# An antibody Fv against ribosomal protein bS16

Let's begin with a tryptophan, the only one in our target, the bacterial small ribosomal subunit protein bS16. It sits on a helix, right beside a histidine, and that helix is what our antibody Fv faces.

Here is the target: MVVIRLSRGGAKDRPFYNVVVTDSRNRRDGRFIERVGFYDPSAKEGAEGVRFKLDRVNHWVGVGAQVSDTVARLLKGYKPAAA

And here is the starting design: VH: EVQLQESGPSLVKPSQTLSLTCSVTGDSITKNAWSWIRKFPGNKLEYMGYIIFTGITYYHPSLKSRISITRDTSKNQHYLQLSSVTTEDTATYYCANGGRQYWGEGTLVTVSA VL: DIVLTQSPATLSVTPGDSVSLSCRASQSVRNALHWYQQKSHESPRLLIKYASTRESGIPSRFSGSGSGTDFTLSINSVETEDFGMYFCQQIRDLPLTFGGGTKLEIK

Backbone model:
Amino acid sequence: MVVIRLSRGGAKDRPFYNVVVTDSRNRRDGRFIERVGFYDPSAKEGAEGVRFKLDRVNHWVGVGAQVSDTVARLLKGYKPAAA
Amino acid sequence: EVQLQESGPSLVKPSQTLSLTCSVTGDSITKNAWSWIRKFPGNKLEYMGYIIFTGITYYHPSLKSRISITRDTSKNQHYLQLSSVTTEDTATYYCANGGRQYWGEGTLVTVSA
Amino acid sequence: DIVLTQSPATLSVTPGDSVSLSCRASQSVRNALHWYQQKSHESPRLLIKYASTRESGIPSRFSGSGSGTDFTLSINSVETEDFGMYFCQQIRDLPLTFGGGTKLEIK
Repeated sequence: MVVIRLSRGGAKDRPFYNVVVTDSRNRRDGRFIERVGFYDPSAKEGAEGVRFKLDRVNHWVGVGAQVSDTVARLLKGYKPAAA
Repeated sequence: EVQLQESGPSLVKPSQTLSLTCSVTGDSITKNAWSWIRKFPGNKLEYMGYIIFTGITYYHPSLKSRISITRDTSKNQHYLQLSSVTTEDTATYYCANGGRQYWGEGTLVTVSA
Repeated sequence: DIVLTQSPATLSVTPGDSVSLSCRASQSVRNALHWYQQKSHESPRLLIKYASTRESGIPSRFSGSGSGTDFTLSINSVETEDFGMYFCQQIRDLPLTFGGGTKLEIK
């Protein structure tokens, strides 16, 4: 099934997450379908710690992608930065 | 087991608002996406729109001025309203989940004077 | 809008025949294409998702192939319960669109 979840990156002590659309049944080819945002838990106060490409997230959810609990919580609190 | 069931009037007069309810059992509508599809006479299907778990909606552009999809999470129901109907809105209306693995039984709505 | 053209409009076959149904998209939808079956007085049933992945509970005689603009649903050894309408749907872009359908009927 297709899911939207976090994919770990960043340095050993500085984790950084991509928000990715992926097939949960992949045999671990390490690939995902689309990157639709990021989550930086180390972002300083006032810095952008979360970003979503909302149009892409909404599209994938609308066509049946599942959303991990963590991504769902981040989305519910998300306010896009002012232009 | 996820089950969906449409309910509402089978006959609506032109210019009135068509209102349908989709009742969902076996899953929470606070998750994922929930959608409406209709099938016209002549076997033509139209994807009308969806509501996702954040409350964001999408509507087919040809319907955007007339359609509303809403939900009541306490009743585990989502709703279709289509205003200013004409005989061209006569169709069988289905609700489905976002991935369309689960469909309601469908309800025929006839728009006639 | 991405237009999906299904052919043939009607396909008359005898049980036991193997058949192929075509769906052509007006622009690439990559693998983002689903196939549905709808029998008389029933709701649509998802058969194939993402061009080639059979939905749980769908018999192995159904298979899907293709990518980009040309897609095929194949039914190996048609059974009497397979007669009905078949629709393709693209999910790459909004608005989501369906093909016009192929009616599979007994000869």

Binder residues carry H: for the heavy chain or L: for the light, with sequential numbering along each. Unprefixed residues belong to the target, so our tryptophan is W60 and its neighbor is H59. The heavy chain meets N58, V61 and G62, while CDR-L3 meets H59 and V63. Every structure and effect we discuss comes from comparing computed models, and none is measured. Each design modifies the running best and is judged against it.

## L:L94→F

We start in CDR-L3, where L:L94 only grazes H59. With phenylalanine there, predicted binding is unchanged. The ring is just as loosely engaged, so its extra surface seems to go unused. We keep the starting design.

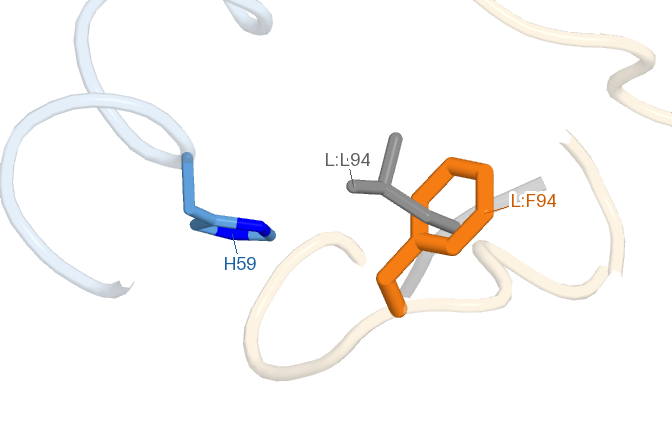
L:L94→F beside H59, with the old side chain in gray, the new one in orange and the target in blue. Each close-up shows one of several predicted models, with close polar atoms joined by dashes; the text follows the consensus of the predictions, so the two can differ.

## H:Y50→S/H:R100→N

H:Y50, in CDR-H2, hydrogen-bonds to the N58 backbone and rests against G62, while H:R100, in CDR-H3, brushes V63. Replacing both is predicted to be harmless. Neither new residue holds a steady contact, and H:N32 loses its hydrogen bond to Q66. The contacts don't explain that tolerance, and with nothing gained we leave the pair behind.

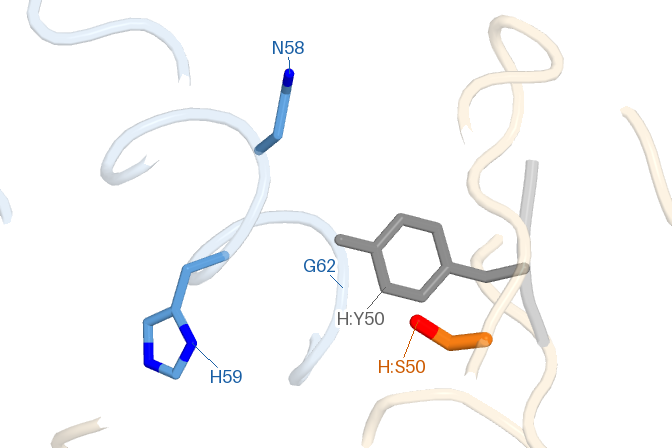
H:Y50→S with N58, H59 and G62.

## H:Y50→L/H:F53→L

Now leucine replaces both H:Y50, with its hold on N58 and G62, and H:F53, which leans on V61. This is expected to reduce affinity sharply, and the complex cannot be modelled with confidence. Since position 50 has just tolerated serine, we might suspect the loss of H:F53, but this design cannot separate the two.

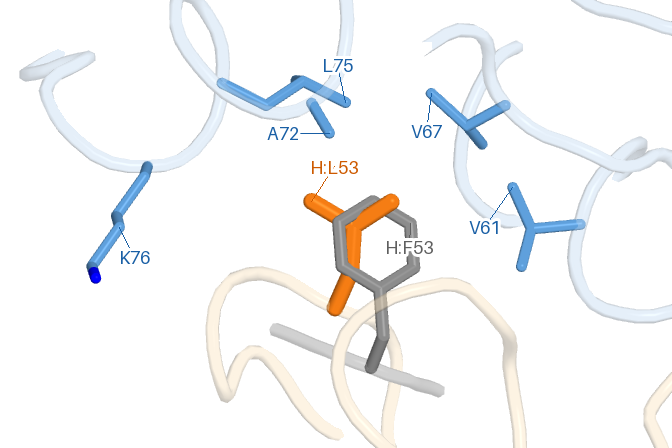
H:F53→L with V61, V67, A72, L75 and K76.

## H:I52→F

Next door, H:I52 fits against N58 and V61. Phenylalanine here is predicted to be harmful. Again no reliable arrangement emerges, so we can only infer that a rigid ring is too bulky this close to the helix.

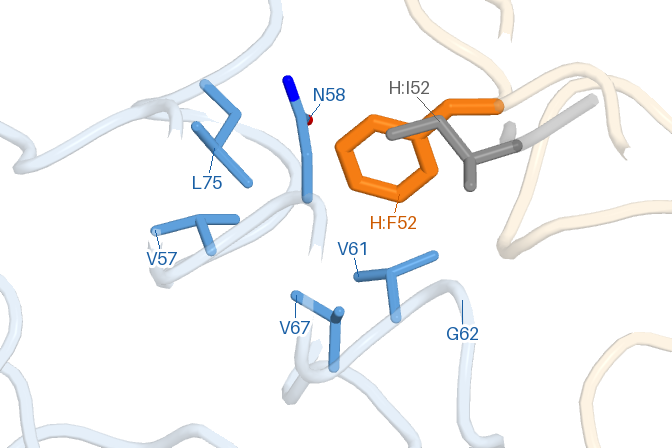
H:I52→F amid V57, N58, V61, G62, V67 and L75.

## L:K49→Y/L:I91→V

The framework residue L:K49 lies near R25, positive against positive. L:I91, in CDR-L3, touches V63 and hydrogen-bonds to H59 through its backbone. Together, these substitutions leave predicted binding unchanged.

The tyrosine removes the like charge and engages M1, and H:K31 gains a salt bridge to D69. But valine hardly reaches V63, and the backbone bonds from L:91 and L:92 to H59 disappear. Gains and losses may cancel, and we stay with the start.

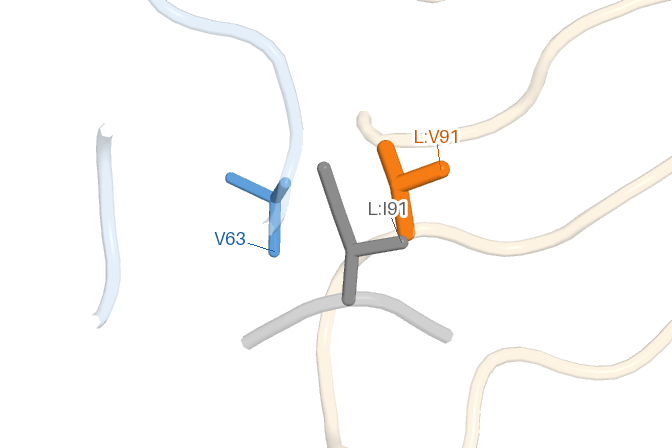
L:I91→V with V63.

## L:L94→S

Back to the leucine that grazes H59, this time with serine. Predicted binding is improved, and this becomes the running best. The serine itself makes little contact, although H:I56 now meets N58. Perhaps a small polar residue suits this edge better than leucine or phenylalanine, but the local contacts don't settle it.

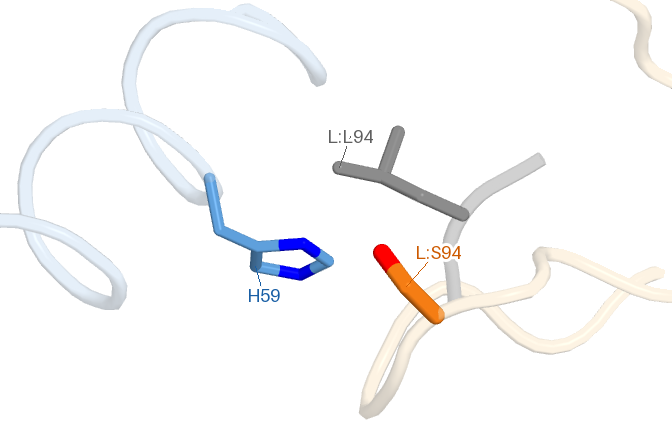
L:L94→S beside H59.

## L:A32→L

In CDR-L1, L:A32 scarcely reaches our tryptophan, W60. Lengthening it to leucine makes no real difference to predicted binding. Leucine does lie against the ring, and H:F53 picks up V67, but H:I56 lets go of N58 and L:Y50 of I33. It looks like an even trade, and the running best stands.

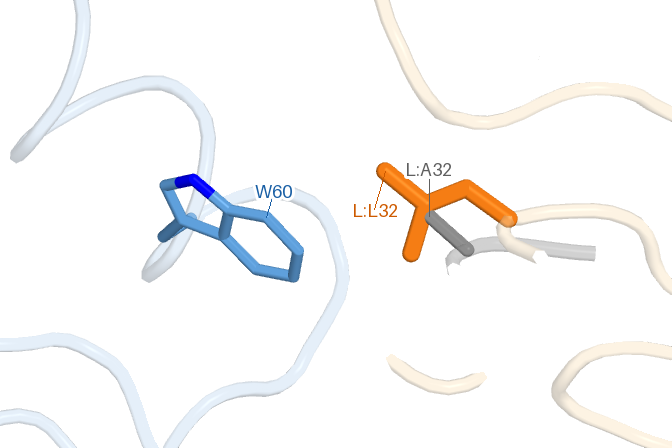
L:A32→L with W60.

## L:I91→M

Here methionine replaces the isoleucine that contacts V63 and bonds to H59. The substitution is predicted to be harmless, though it offers no advantage. Both interactions survive, plausibly because methionine is also hydrophobic and the hydrogen bond needs only the backbone. We keep isoleucine.

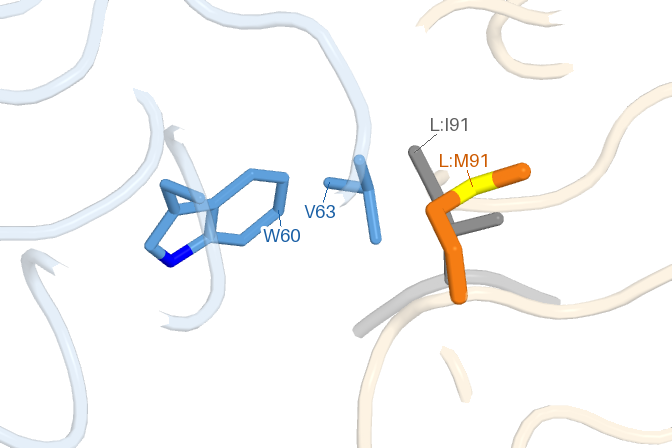
L:I91→M with W60 and V63.

## H:I56→S/L:A32→L

We take the same substitution at L:A32, on the fringe of W60, and add serine at H:I56, which rests on N58. The pair is expected to enhance affinity, and both enter the running best.

Leucine covers W60, while serine largely withdraws from N58. H:Y50 closes on N58, H:A33 on V61 and H:F53 on V67, though hydrogen bonds to Q66 and R56 are lost. Leucine alone was neutral, so the serine appears to matter, alone or in partnership, perhaps by letting its neighbors settle closer.

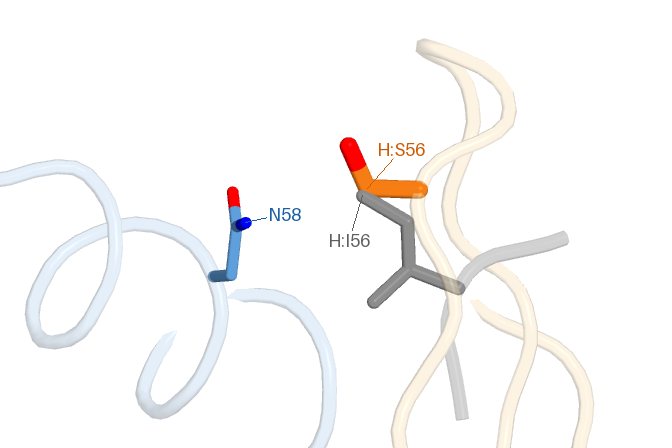
H:I56→S beside N58.

## H:F53→G/L:I91→G

By now H:F53 lies among V61, V67, A72, L75 and K76, and L:I91 still contacts V63 and H59. Turn both into glycine, and predicted binding is greatly reduced. The backbone bond to H59 survives, but both side chains' packing is gone. New interactions with R56, including a salt bridge from L:D93, apparently cannot replace that hydrophobic burial.

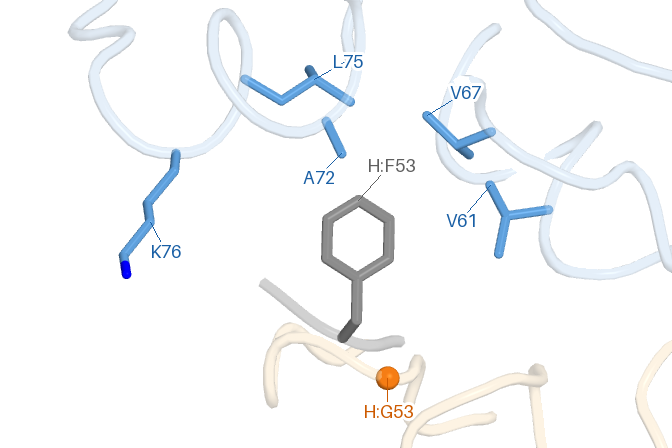
H:F53→G with V61, V67, A72, L75 and K76.

## H:I52→Y/H:G99→Y

H:I52 sits against N58 and V61, and H:G99, in CDR-H3, skims V63 and G64. Tyrosine at both is predicted to be very harmful. Yet H:Y52 adds a hydrogen bond to N58, and H:Y99 meets G64. Notice, though, that H:F53 loses A72 and K76. The added bulk may push it out of place, though we cannot say which tyrosine is responsible.

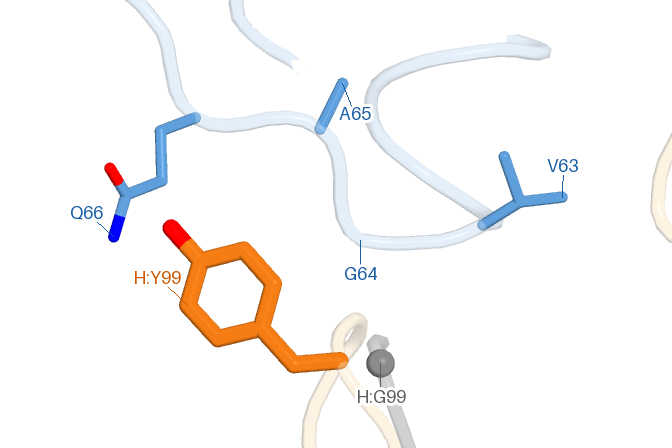
H:G99→Y with V63, G64, A65 and Q66.

## H:A33→G/L:L32→I

In CDR-H1, H:A33 nestles against V61 and G62, while L:L32 lies on W60. This pair of substitutions is expected to reduce affinity. Isoleucine keeps W60, but glycine makes only faint contact, and H:F53 again loses A72 and K76, despite new hydrogen bonds elsewhere. The missing methyl group is a plausible cause, although it is not tested alone.

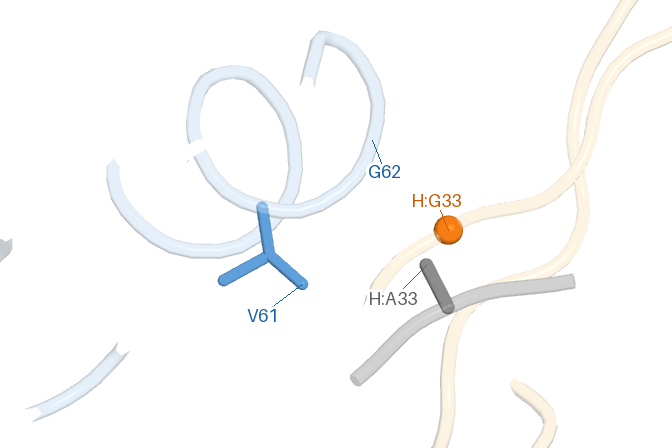
H:A33→G with V61 and G62.

## H:R100→V/L:R92→H

Now two arginines: H:R100 brushes G62 and V63, and L:R92 bonds to H59 through its backbone. Predicted binding is unchanged when both are replaced. Valine makes no lasting contact, histidine only grazes H59, and H:Y50 loses its packing with N58. Neither arginine seems essential, but the running best retains them.

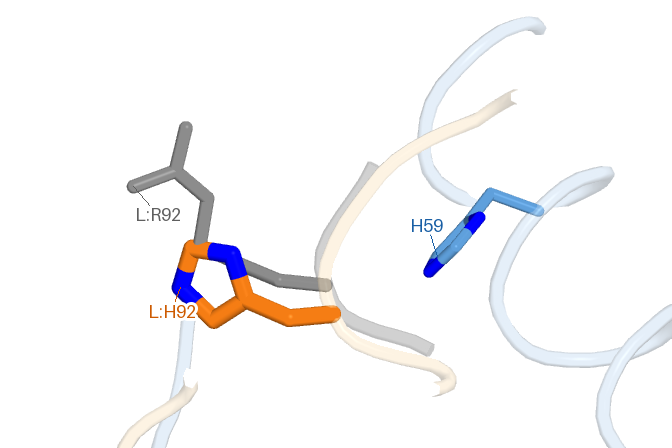
L:R92→H beside H59.

## H:I52→V/L:L96→P

H:I52 contacts N58 and V61, and L:L96, in CDR-L3, contacts V63. Valine and proline together are predicted to be helpful, and we carry both forward.

They keep the same partners, while new hydrogen bonds reach from H:G98 to G64, L:R30 to I33 and L:R92 to R56, each involving backbone. Smaller side chains may permit a closer approach, and proline may steady its loop. The credit belongs to the pair.

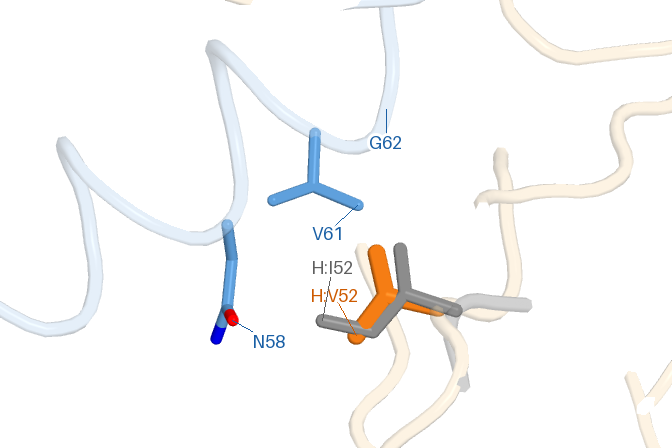
H:I52→V with N58, V61 and G62.

## H:A33→L

We return to the alanine against V61 and G62. Leucine is expected to reduce affinity greatly. It touches the same residues, and H:R100 even gains a hydrogen bond to the G62 backbone, so the contacts alone don't explain the result. G62 has no side chain and lets the binder come close, probably leaving too little room for leucine.

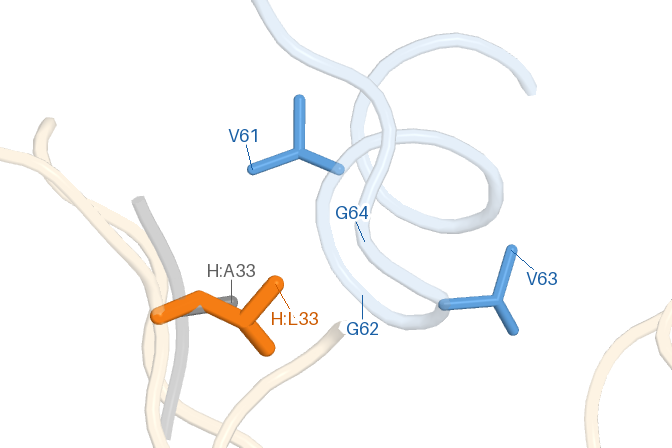
H:A33→L with V61, G62, V63 and G64.

## H:A33→F/H:R100→Y

Here aromatic rings replace H:A33, against V61 and G62, and H:R100, at the margin of G62 and V63. Predicted binding falls steeply. Phenylalanine meets V61 and G64, and tyrosine reaches V63, but H:F53 loses V67, A72 and K76. That fits crowding at position 33, although the tyrosine may contribute. We adopt neither.

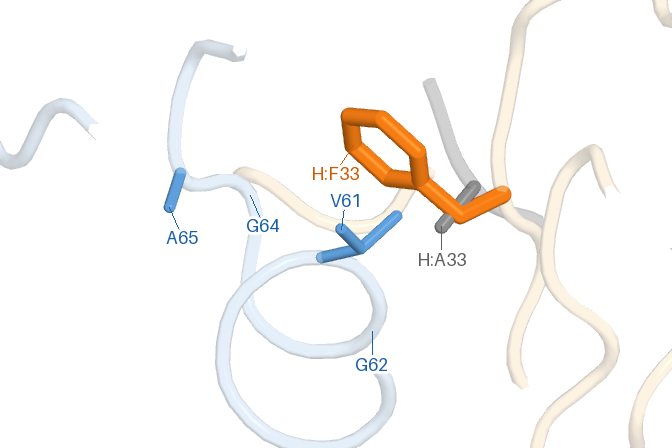
H:A33→F with V61, G62, G64 and A65.

## What this target wants

The best design overall carries H:I52→V/H:I56→S/L:A32→L/L:L94→S/L:L96→P. Its interface is modelled confidently, and its predicted binding is far better than at the start.

Here is its sequence: VH: EVQLQESGPSLVKPSQTLSLTCSVTGDSITKNAWSWIRKFPGNKLEYMGYIVFTGSTYYHPSLKSRISITRDTSKNQHYLQLSSVTTEDTATYYCANGGRQYWGEGTLVTVSA VL: DIVLTQSPATLSVTPGDSVSLSCRASQSVRNLLHWYQQKSHESPRLLIKYASTRESGIPSRFSGSGSGTDFTLSINSVETEDFGMYFCQQIRDSPPTFGGGTKLEIK

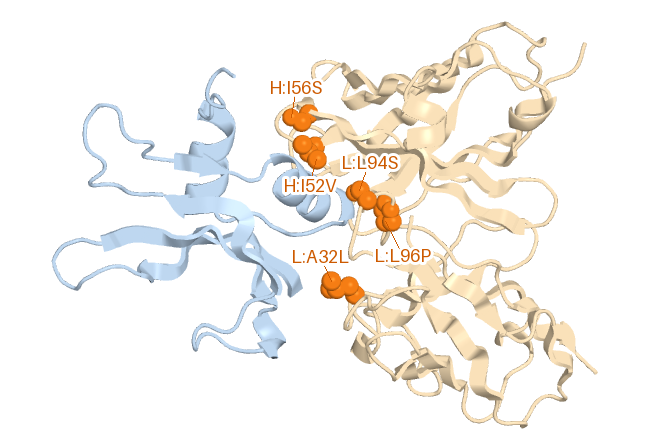
The final complex, with the target in pale blue, the binder in pale orange and the substituted side chains as orange spheres.

So what do the predictions favor? They favor a close fit around the helix from N58 to V63, with alanine at H:33 and a compact aliphatic residue at H:52. They also favor keeping phenylalanine at H:53, in the largely hydrophobic patch of V61, V67, A72, L75 and K76. Every design that replaces it or loosens that contact has reduced predicted binding, though always with more than one substitution involved.

On the light chain, the favored arrangement has hydrophobic residues on W60 and V63: leucine at L:32, isoleucine or methionine at L:91 and proline at L:96. Serine suits the edges, at H:56 and L:94. In the final model L:S94 hydrogen-bonds to H59, as does the neighboring CDR-L3 backbone, and L:D93 pairs with R56.

Above all, the predictions argue against bulk at H:33 and rings at H:52, and they caution against stripping H:33 or H:53 down to glycine. On this target, a new contact seems worth little if it costs the snug fit against the helix.